Nanobody substitutions against a Prochlorococcus YCII-related protein

The target is a YCII-related domain-containing protein from Prochlorococcus: MPFFVKTEIIKKEYLINNDLKRKIINEHIDWVKKLKKEGINIKSGFLVDELNRPGDGGLLILEMNNYRNALKIIKNDPMIKNDLVEWKLNEWVDPNKSI

The starting binder is a nanobody, numbered sequentially along its chain: EVQLVESGGGVVQPGGSLRLSCAASGFTVSDIVMYWYRQAAGIERELIAAIYIKGRTYYVDSVKGRFTISRDNSENTMYLQMNSLRAEDTGLYYCARPDLSRGSLSSNKDNIWGQGTLVTVSS

In silico complex, binder last:
Amino acid sequence: MPFFVKTEIIKKEYLINNDLKRKIINEHIDWVKKLKKEGINIKSGFLVDELNRPGDGGLLILEMNNYRNALKIIKNDPMIKNDLVEWKLNEWVDPNKSI
Amino acid sequence: EVQLVESGGGVVQPGGSLRLSCAASGFTVSDIVMYWYRQAAGIERELIAAIYIKGRTYYVDSVKGRFTISRDNSENTMYLQMNSLRAEDTGLYYCARPDLSRGSLSSNKDNIWGQGTLVTVSS
Repeated sequence: MPFFVKTEIIKKEYLINNDLKRKIINEHIDWVKKLKKEGINIKSGFLVDELNRPGDGGLLILEMNNYRNALKIIKNDPMIKNDLVEWKLNEWVDPNKSI
Repeated sequence: EVQLVESGGGVVQPGGSLRLSCAASGFTVSDIVMYWYRQAAGIERELIAAIYIKGRTYYVDSVKGRFTISRDNSENTMYLQMNSLRAEDTGLYYCARPDLSRGSLSSNKDNIWGQGTLVTVSS
């Protein structure tokens, strides 16, 4: 079954204070936990640089049968529904499976 | 088909009040963050207010305390109550929401916009 990757960067913070941002991030964490309990193969995390500093955005990996169904799931992400992030959704293709 | 239709604009004296409406179709107004923007002549649209899914609100400093964003799920409508209007509040007012139709290669998604409603504050 294909894998899909959502990459994201938190938008510049002129709209949202840190307290609201923290609440939305916690809702995202709970949303991922709920999907895992429902049997969906999903992982989400933030990215760090070579000095373990955050700020390079987030990565979500999702196993799903097609792009349309992956997008339906991702549209319910609290990070996206609250417009907290600039994001992209792409299929991850393992070139070695074609060989 | 997501659509937004603004209404309630008009001509009002300084110190007056207006209530703008944004009727939504194709989605529920409480399921996504929604925005009010305004555009004065010769200037880019500026965000003035937002209402988030859980009901928390944001206002730019120039309207804070004078404008109130709200929504009514039974009418599927967002509102902007504008009090103590000033000449600098004159402009086209747009409601907007994020466009989630596709995860594109672009890092930014445009909003879905209404057509705008004109507010003129003059004596």

All structures and binding effects described here are computed predictions, not measurements.

Is the predicted effect of G103A on the nanobody's affinity enhancing, neutral or detrimental? Detrimental, so the starting design remains the baseline. In the binder's CDR3 loop, G103 only grazes target Y67, L71, W87 and L89. The alanine variant cannot be placed reliably on the target, leaving no new contacts to compare. The loop may need glycine's small size or backbone freedom here.

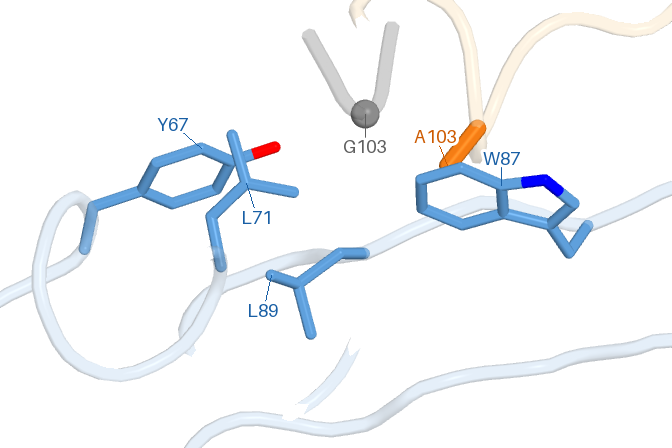
G103A, laid onto the earlier design's pose, with the old residue in gray, the new one in orange and target Y67, L71, W87 and L89 in blue. In every panel, a dashed line is a polar contact in that particular model; the description keeps to bonds found in a majority of the models.

Would you expect the I53V variant to be affinity-enhancing, affinity-reducing or neutral? It is predicted to enhance affinity, and it becomes the baseline. Both side chains at this CDR2 position rest against target K81 and N82, and the backbone hydrogen bond to N82 persists. Over in CDR3, binder L105 gains contact with target W87 and K88, suggesting that the smaller valine lets the nanobody settle more comfortably.

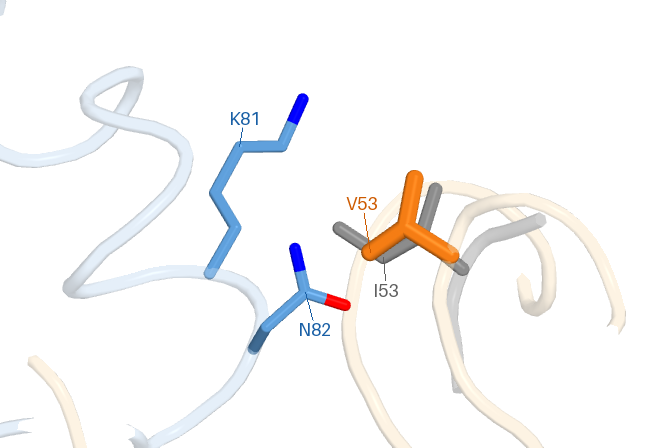
I53V beside target K81 and N82.

Is the Y52W+V53L variant a weaker or stronger partner for the target? Weaker, the prediction says. In CDR2, tryptophan keeps tyrosine's contacts with target I16, L20 and N82, and adds L15 and a hydrogen bond to the N82 backbone. Leucine still meets target K81 and N82 but loses its own backbone hydrogen bond to N82. Binder K54 also leaves target E27, and binder L105 leaves target W87. The extra bulk may shift the fit, though neither substitution can be blamed alone.

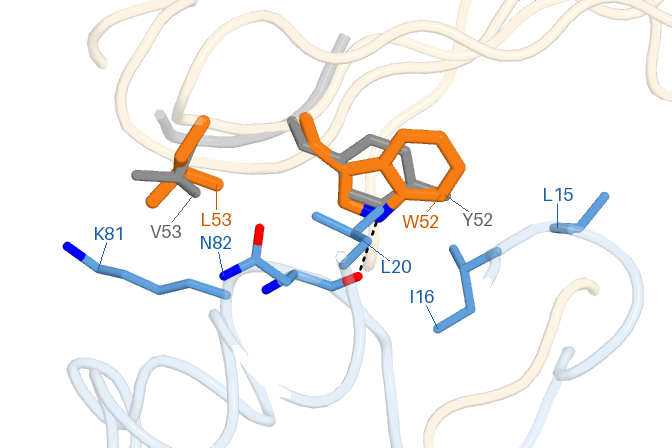
Y52W+V53L with target L15, I16, L20, K81 and N82.

Does V53S raise modelled affinity, lower it or leave it alone? It lowers it, and valine stays. Serine keeps the backbone hydrogen bond to target N82 and adds another bond to it, but gives up the packing against K81 and N82. Binder R56 loses a salt bridge to target D19, and binder L105 loses target W87 and K88. Position 53 seems to suit a compact nonpolar side chain that is still large enough to pack.

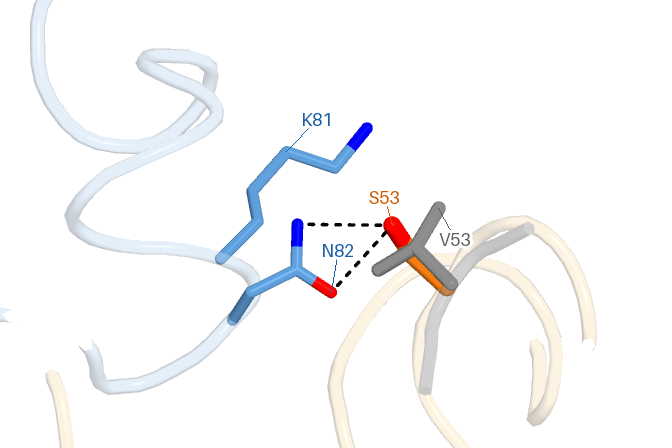
V53S next to target K81 and N82.

Does the S101D variant count as affinity-enhancing, affinity-reducing or neutral? Neutral in the prediction, so the baseline is unchanged. The CDR3 serine only brushes target L71 and K75, whereas aspartate forms a salt bridge with K75. The cost of pulling water away from the two charges may cancel their attraction.

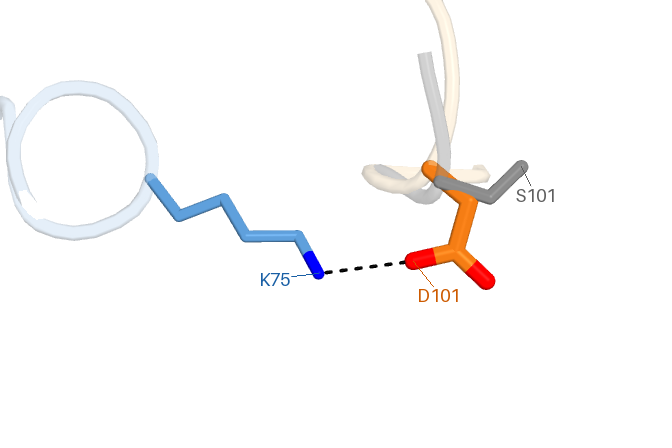
S101D and target K75.

Does L105H make the nanobody a weaker or stronger partner? A much stronger one, as modelled, and it joins I53V in the baseline. The CDR3 leucine lay against target W87 and K88. Histidine still rests on W87, makes hydrogen bonds to target K11 and D83, and pairs its backbone with that of W87 in a target strand. Binder S104 now meets target K88. Histidine's ring can both pack and form hydrogen bonds, which probably suits this mix of aromatic and charged neighbors.

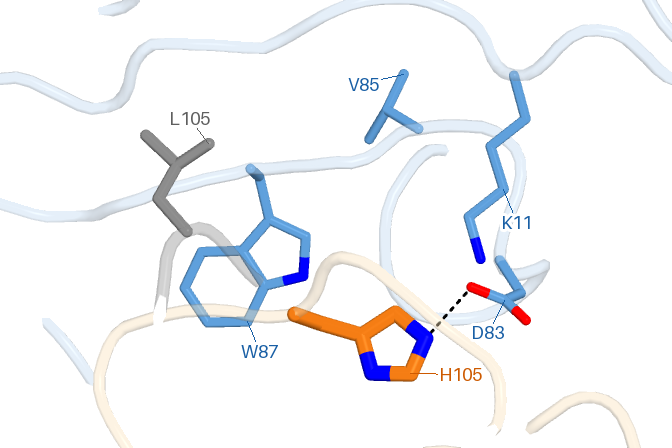
L105H, with the old binder laid onto the new pose, among target K11, D83, V85 and W87.

Is the computed effect of S101T+G103R on affinity enhancing, neutral or detrimental? Detrimental, and neither is kept. Threonine makes only glancing contact with target L71. Arginine reaches target Y67 and retains the backbone hydrogen bond to target L89 that G103 now makes. These contacts do not explain the loss, although it fits the earlier suggestion that position 103 favors glycine.

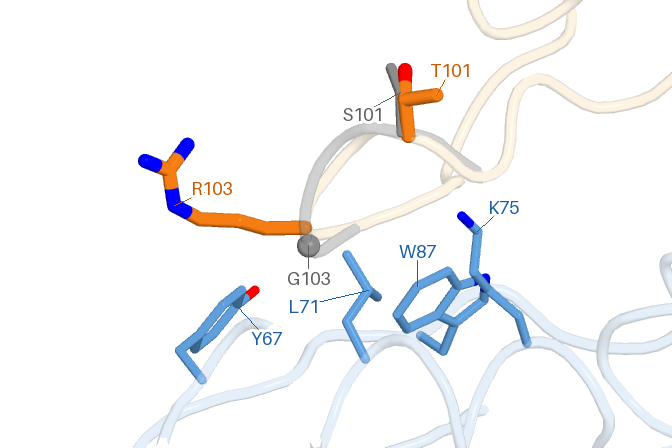
S101T+G103R with target Y67, L71, K75 and W87.

How would you class the Y35H variant: affinity-enhancing, affinity-reducing or neutral? It is predicted to be neutral, and tyrosine stays. In CDR1, Y35 both lies against target D83 and donates a hydrogen bond to it. Histidine keeps only the packing, so that particular bond seems to add little.

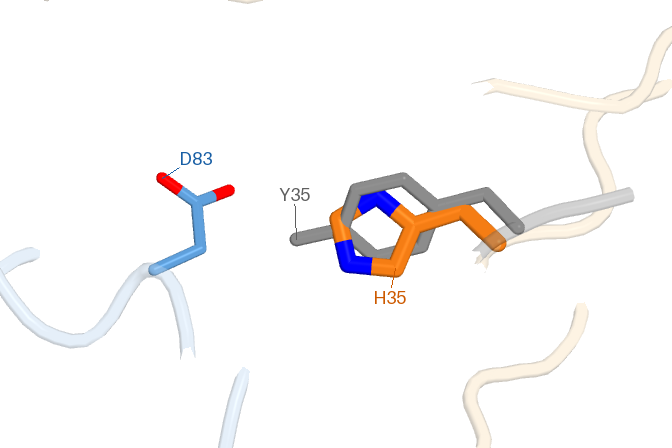
Y35H beside target D83.

Is the S104R+N108S variant a weaker or stronger partner? Stronger, by prediction, and both CDR3 substitutions enter the baseline. Arginine contacts target K88, as serine did, while position 108 has no consistent target contact before or after. Arginine and lysine are both positive, so any benefit between them would more likely come from packing their long side chains. The contacts do not show which substitution is responsible.

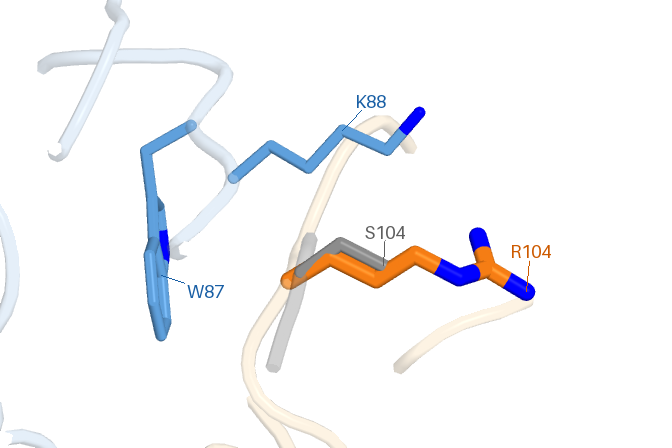
S104R alongside target W87 and K88.

Does G103W+S106Q enhance predicted affinity, reduce it or make no difference? It reduces it sharply. Tryptophan keeps the backbone bond to target L89 and presses against Y67 and K88, but binder L100 loses target W87. Position 106 remains peripheral, with serine skimming target K11 and E86 and glutamine skimming E86, W87 and K88. A large ring in place of glycine may distort CDR3, though glutamine could share the blame.

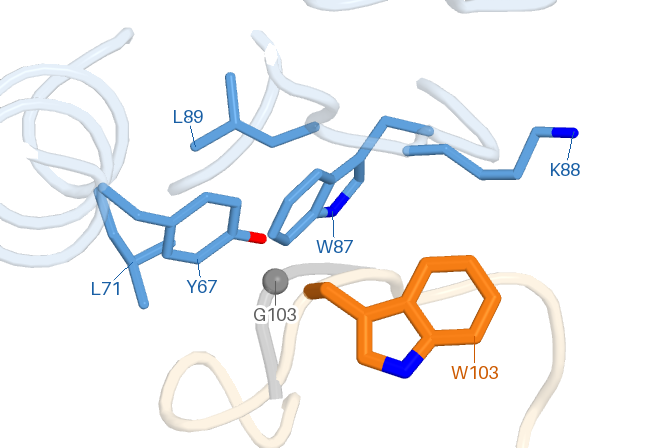
G103W among target Y67, L71, W87, K88 and L89.

Is the R104G variant affinity-enhancing, affinity-reducing or neutral? Affinity-reducing, as computed, so arginine stays. Glycine trades the packing against target K88 for a backbone hydrogen bond with target L89. Binder L100 and S106 gain backbone bonds to target K75 and W87 respectively, and binder H105 picks up K88. However, binder Y52, Y58 and L100 lose their respective contacts with target I16, L15 and W87. The new bonds apparently do not repay the lost nonpolar packing.

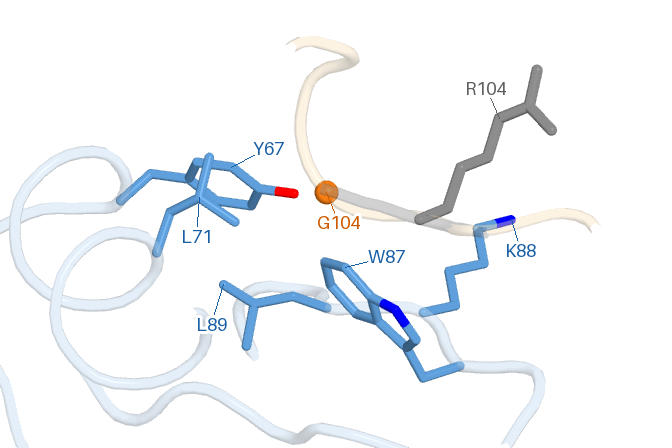
R104G with target Y67, L71, W87, K88 and L89.

Does Y58F give the target a weaker or stronger partner? Neither, according to the prediction, and the baseline holds. Either ring at this CDR2 position sits against target L15, which suggests that tyrosine's hydroxyl is dispensable.

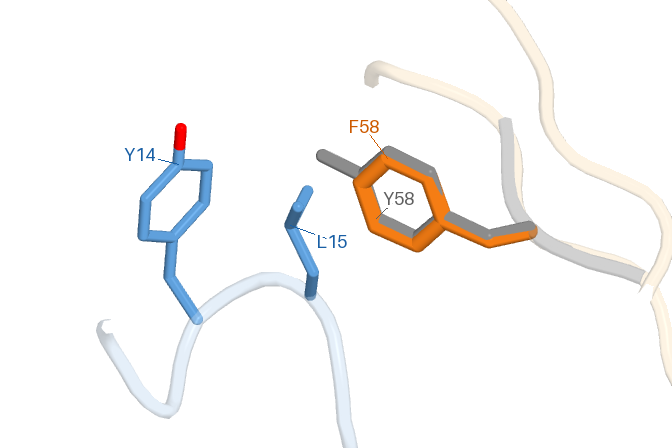
Y58F near target Y14 and L15.

Is the modelled effect of K54F+S106N on affinity enhancing, neutral or detrimental? Detrimental. In CDR2, K54 touches target E27, while phenylalanine spreads across L20, K23, I24 and E27 on the target helix. Binder R56 is no longer close to the like-charged target K23, and position 106 still makes only faint contact. Losing a positive charge beside E27 may outweigh the broader packing, but this pair does not isolate that effect.

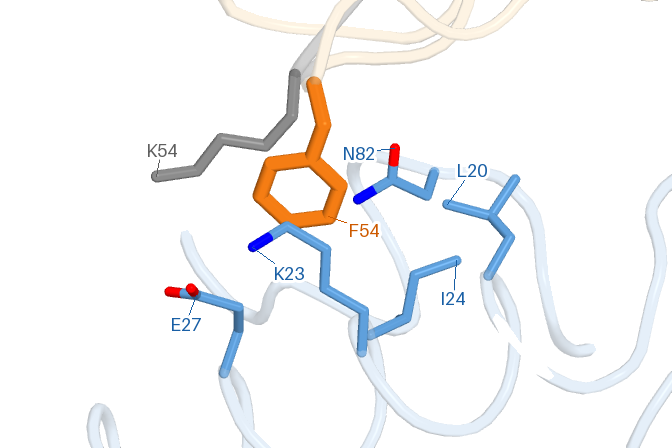
K54F with target L20, K23, I24, E27 and N82.

Would you call the V33T+S106K variant affinity-enhancing, affinity-reducing or neutral? The prediction is reduced affinity. In CDR1, V33 shares a backbone hydrogen bond with target K81 and nestles against N82 and D83. Threonine keeps that bond and adds others to the K81 and N82 backbone, but stops packing against D83, while binder Y52 loses target N82. Lysine at 106, like serine, hardly reaches target K11 and E86. Lost packing is a plausible cause, though either substitution could contribute.

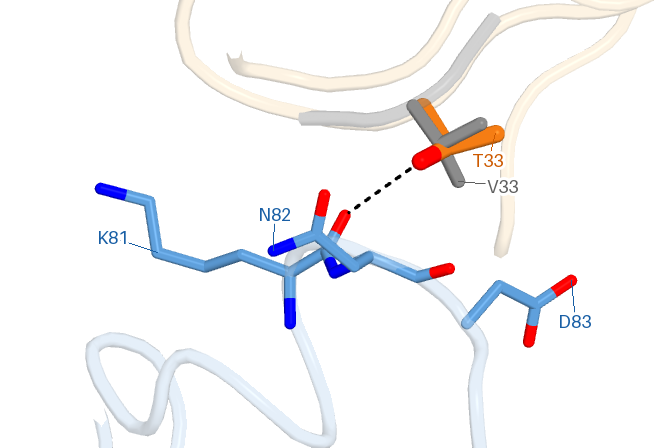
V33T beside target K81, N82 and D83.

Is the R56N variant a weaker or stronger partner? Apparently neither, as modelled, so R56 stays. This CDR2 arginine leans on target L20 and lies near the positive target K23. Asparagine keeps the L20 contact and removes the like-charge pairing, so that repulsion is probably a small burden at most.

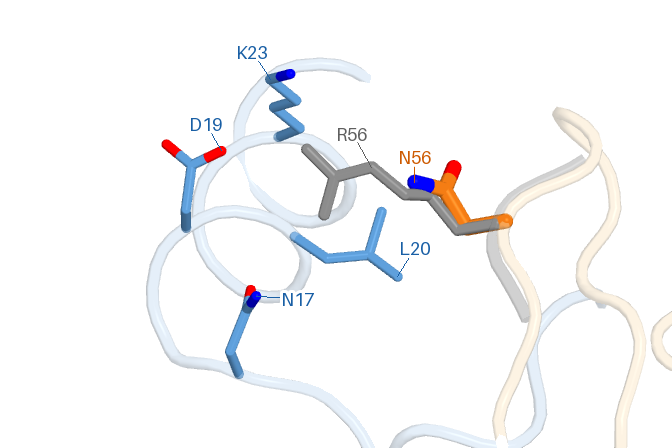
R56N with target N17, D19, L20 and K23.

Does S101I help predicted affinity, harm it or leave it unchanged? It harms it. Isoleucine engages target L71 and K75 as faintly as serine does. Binder L100 gains a backbone bond to target K75 but loses target W87, and binder Y52 and Y58 lose target I16 and L15. The same contacts disappear with R104G, suggesting that a change in CDR3 can unsettle CDR2 across the interface.

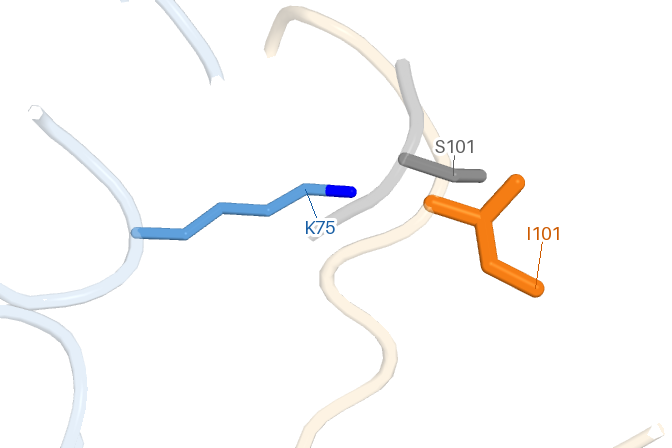
S101I next to target K75.

Does the Y58I variant rank as affinity-enhancing, affinity-reducing or neutral? Neutral in the computation, and it is not carried forward. Isoleucine maintains the contact with target L15 and adds I16. Taken with Y58F, this suggests that the position can supply its nonpolar surface with or without a ring.

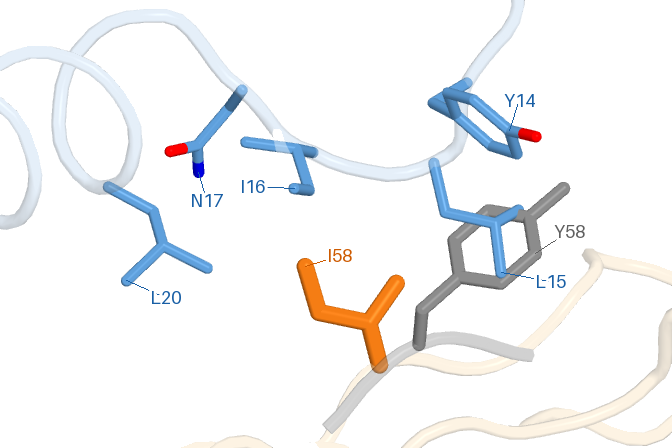
Y58I among target Y14, L15, I16, N17 and L20.

Does K54Y make a weaker or stronger partner for the target? It is predicted to make a weaker one, and lysine stays. Tyrosine keeps the contact with target E27 and adds K23, but has no positive charge to offer the glutamate. This time the aromatic substitution comes alone, strengthening the inference that lysine's charge or flexibility matters more here than added surface.

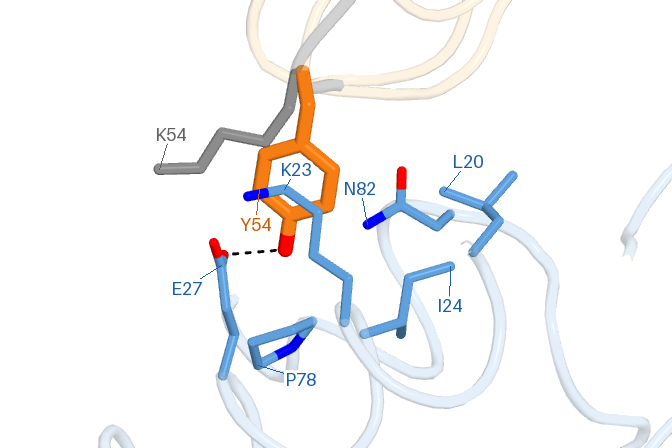
K54Y with target L20, K23, I24, E27, P78 and N82.

Is the expected effect of R56F on affinity enhancing, neutral or detrimental? Neutral, leaving the baseline as it is. Phenylalanine rests on target L20 without placing a charge near target K23. Charged, polar and aromatic side chains all keep the L20 contact and fare alike, so position 56 appears tolerant.

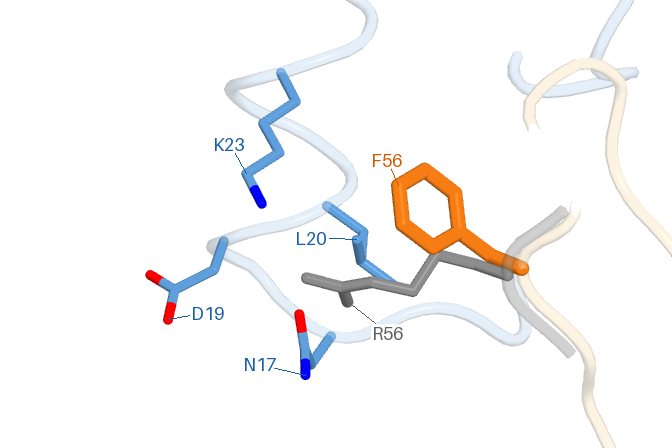
R56F near target N17, D19, L20 and K23.

The best design overall carries I53V+S104R+L105H+N108S. It has a confidently modelled interface and is predicted to bind far better than the starting nanobody.

Its sequence is: EVQLVESGGGVVQPGGSLRLSCAASGFTVSDIVMYWYRQAAGIERELIAAIYVKGRTYYVDSVKGRFTISRDNSENTMYLQMNSLRAEDTGLYYCARPDLSRGRHSSSKDNIWGQGTLVTVSS

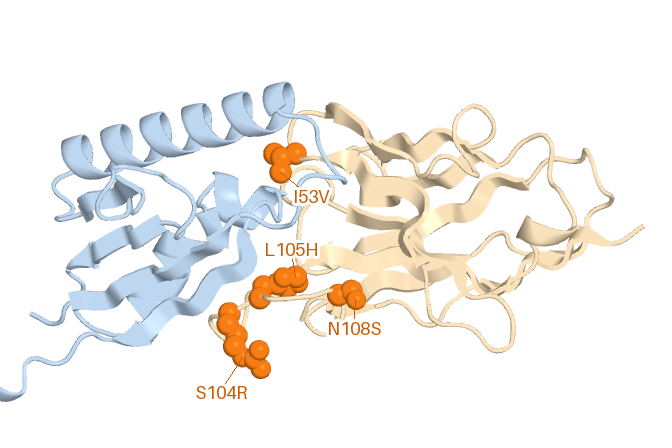
The whole final complex, with the target in pale blue, the binder in pale orange and the side chains that differ from the start as orange spheres.

The predictions favor a binder that grips the target around K81, N82 and D83 while laying CDR3 along the strand from W87 to L89. Histidine at binder position 105 gives the largest gain, bonding to target D83 and engaging W87 through both packing and a backbone bond. Binder G103 pairs with the backbone of target L89, binder R104 lies against target K88, and binder L100 offers a nonpolar side chain to target K75, I80 and W87. Arginine does better than glycine at 104, but its gain over serine cannot be separated from N108S.

In the other loops, the predictions favor a compact valine at binder position 53 against target K81 and N82, and lysine at 54 beside target E27. Binder V33 and Y52 pack around target N82 and are best retained, although their replacements appear only in pairs. There is more freedom at binder position 35, which accepts histidine, at 58, which accepts phenylalanine or isoleucine against target L15, and at 56.

The predictions argue against replacing binder G103, putting an aromatic ring at 54, or putting isoleucine at 101, where serine and aspartate both serve. They also caution against trading packing for hydrogen bonds: V53S, R104G and V33T+S106K each add such bonds, lose packing and are expected to bind more weakly.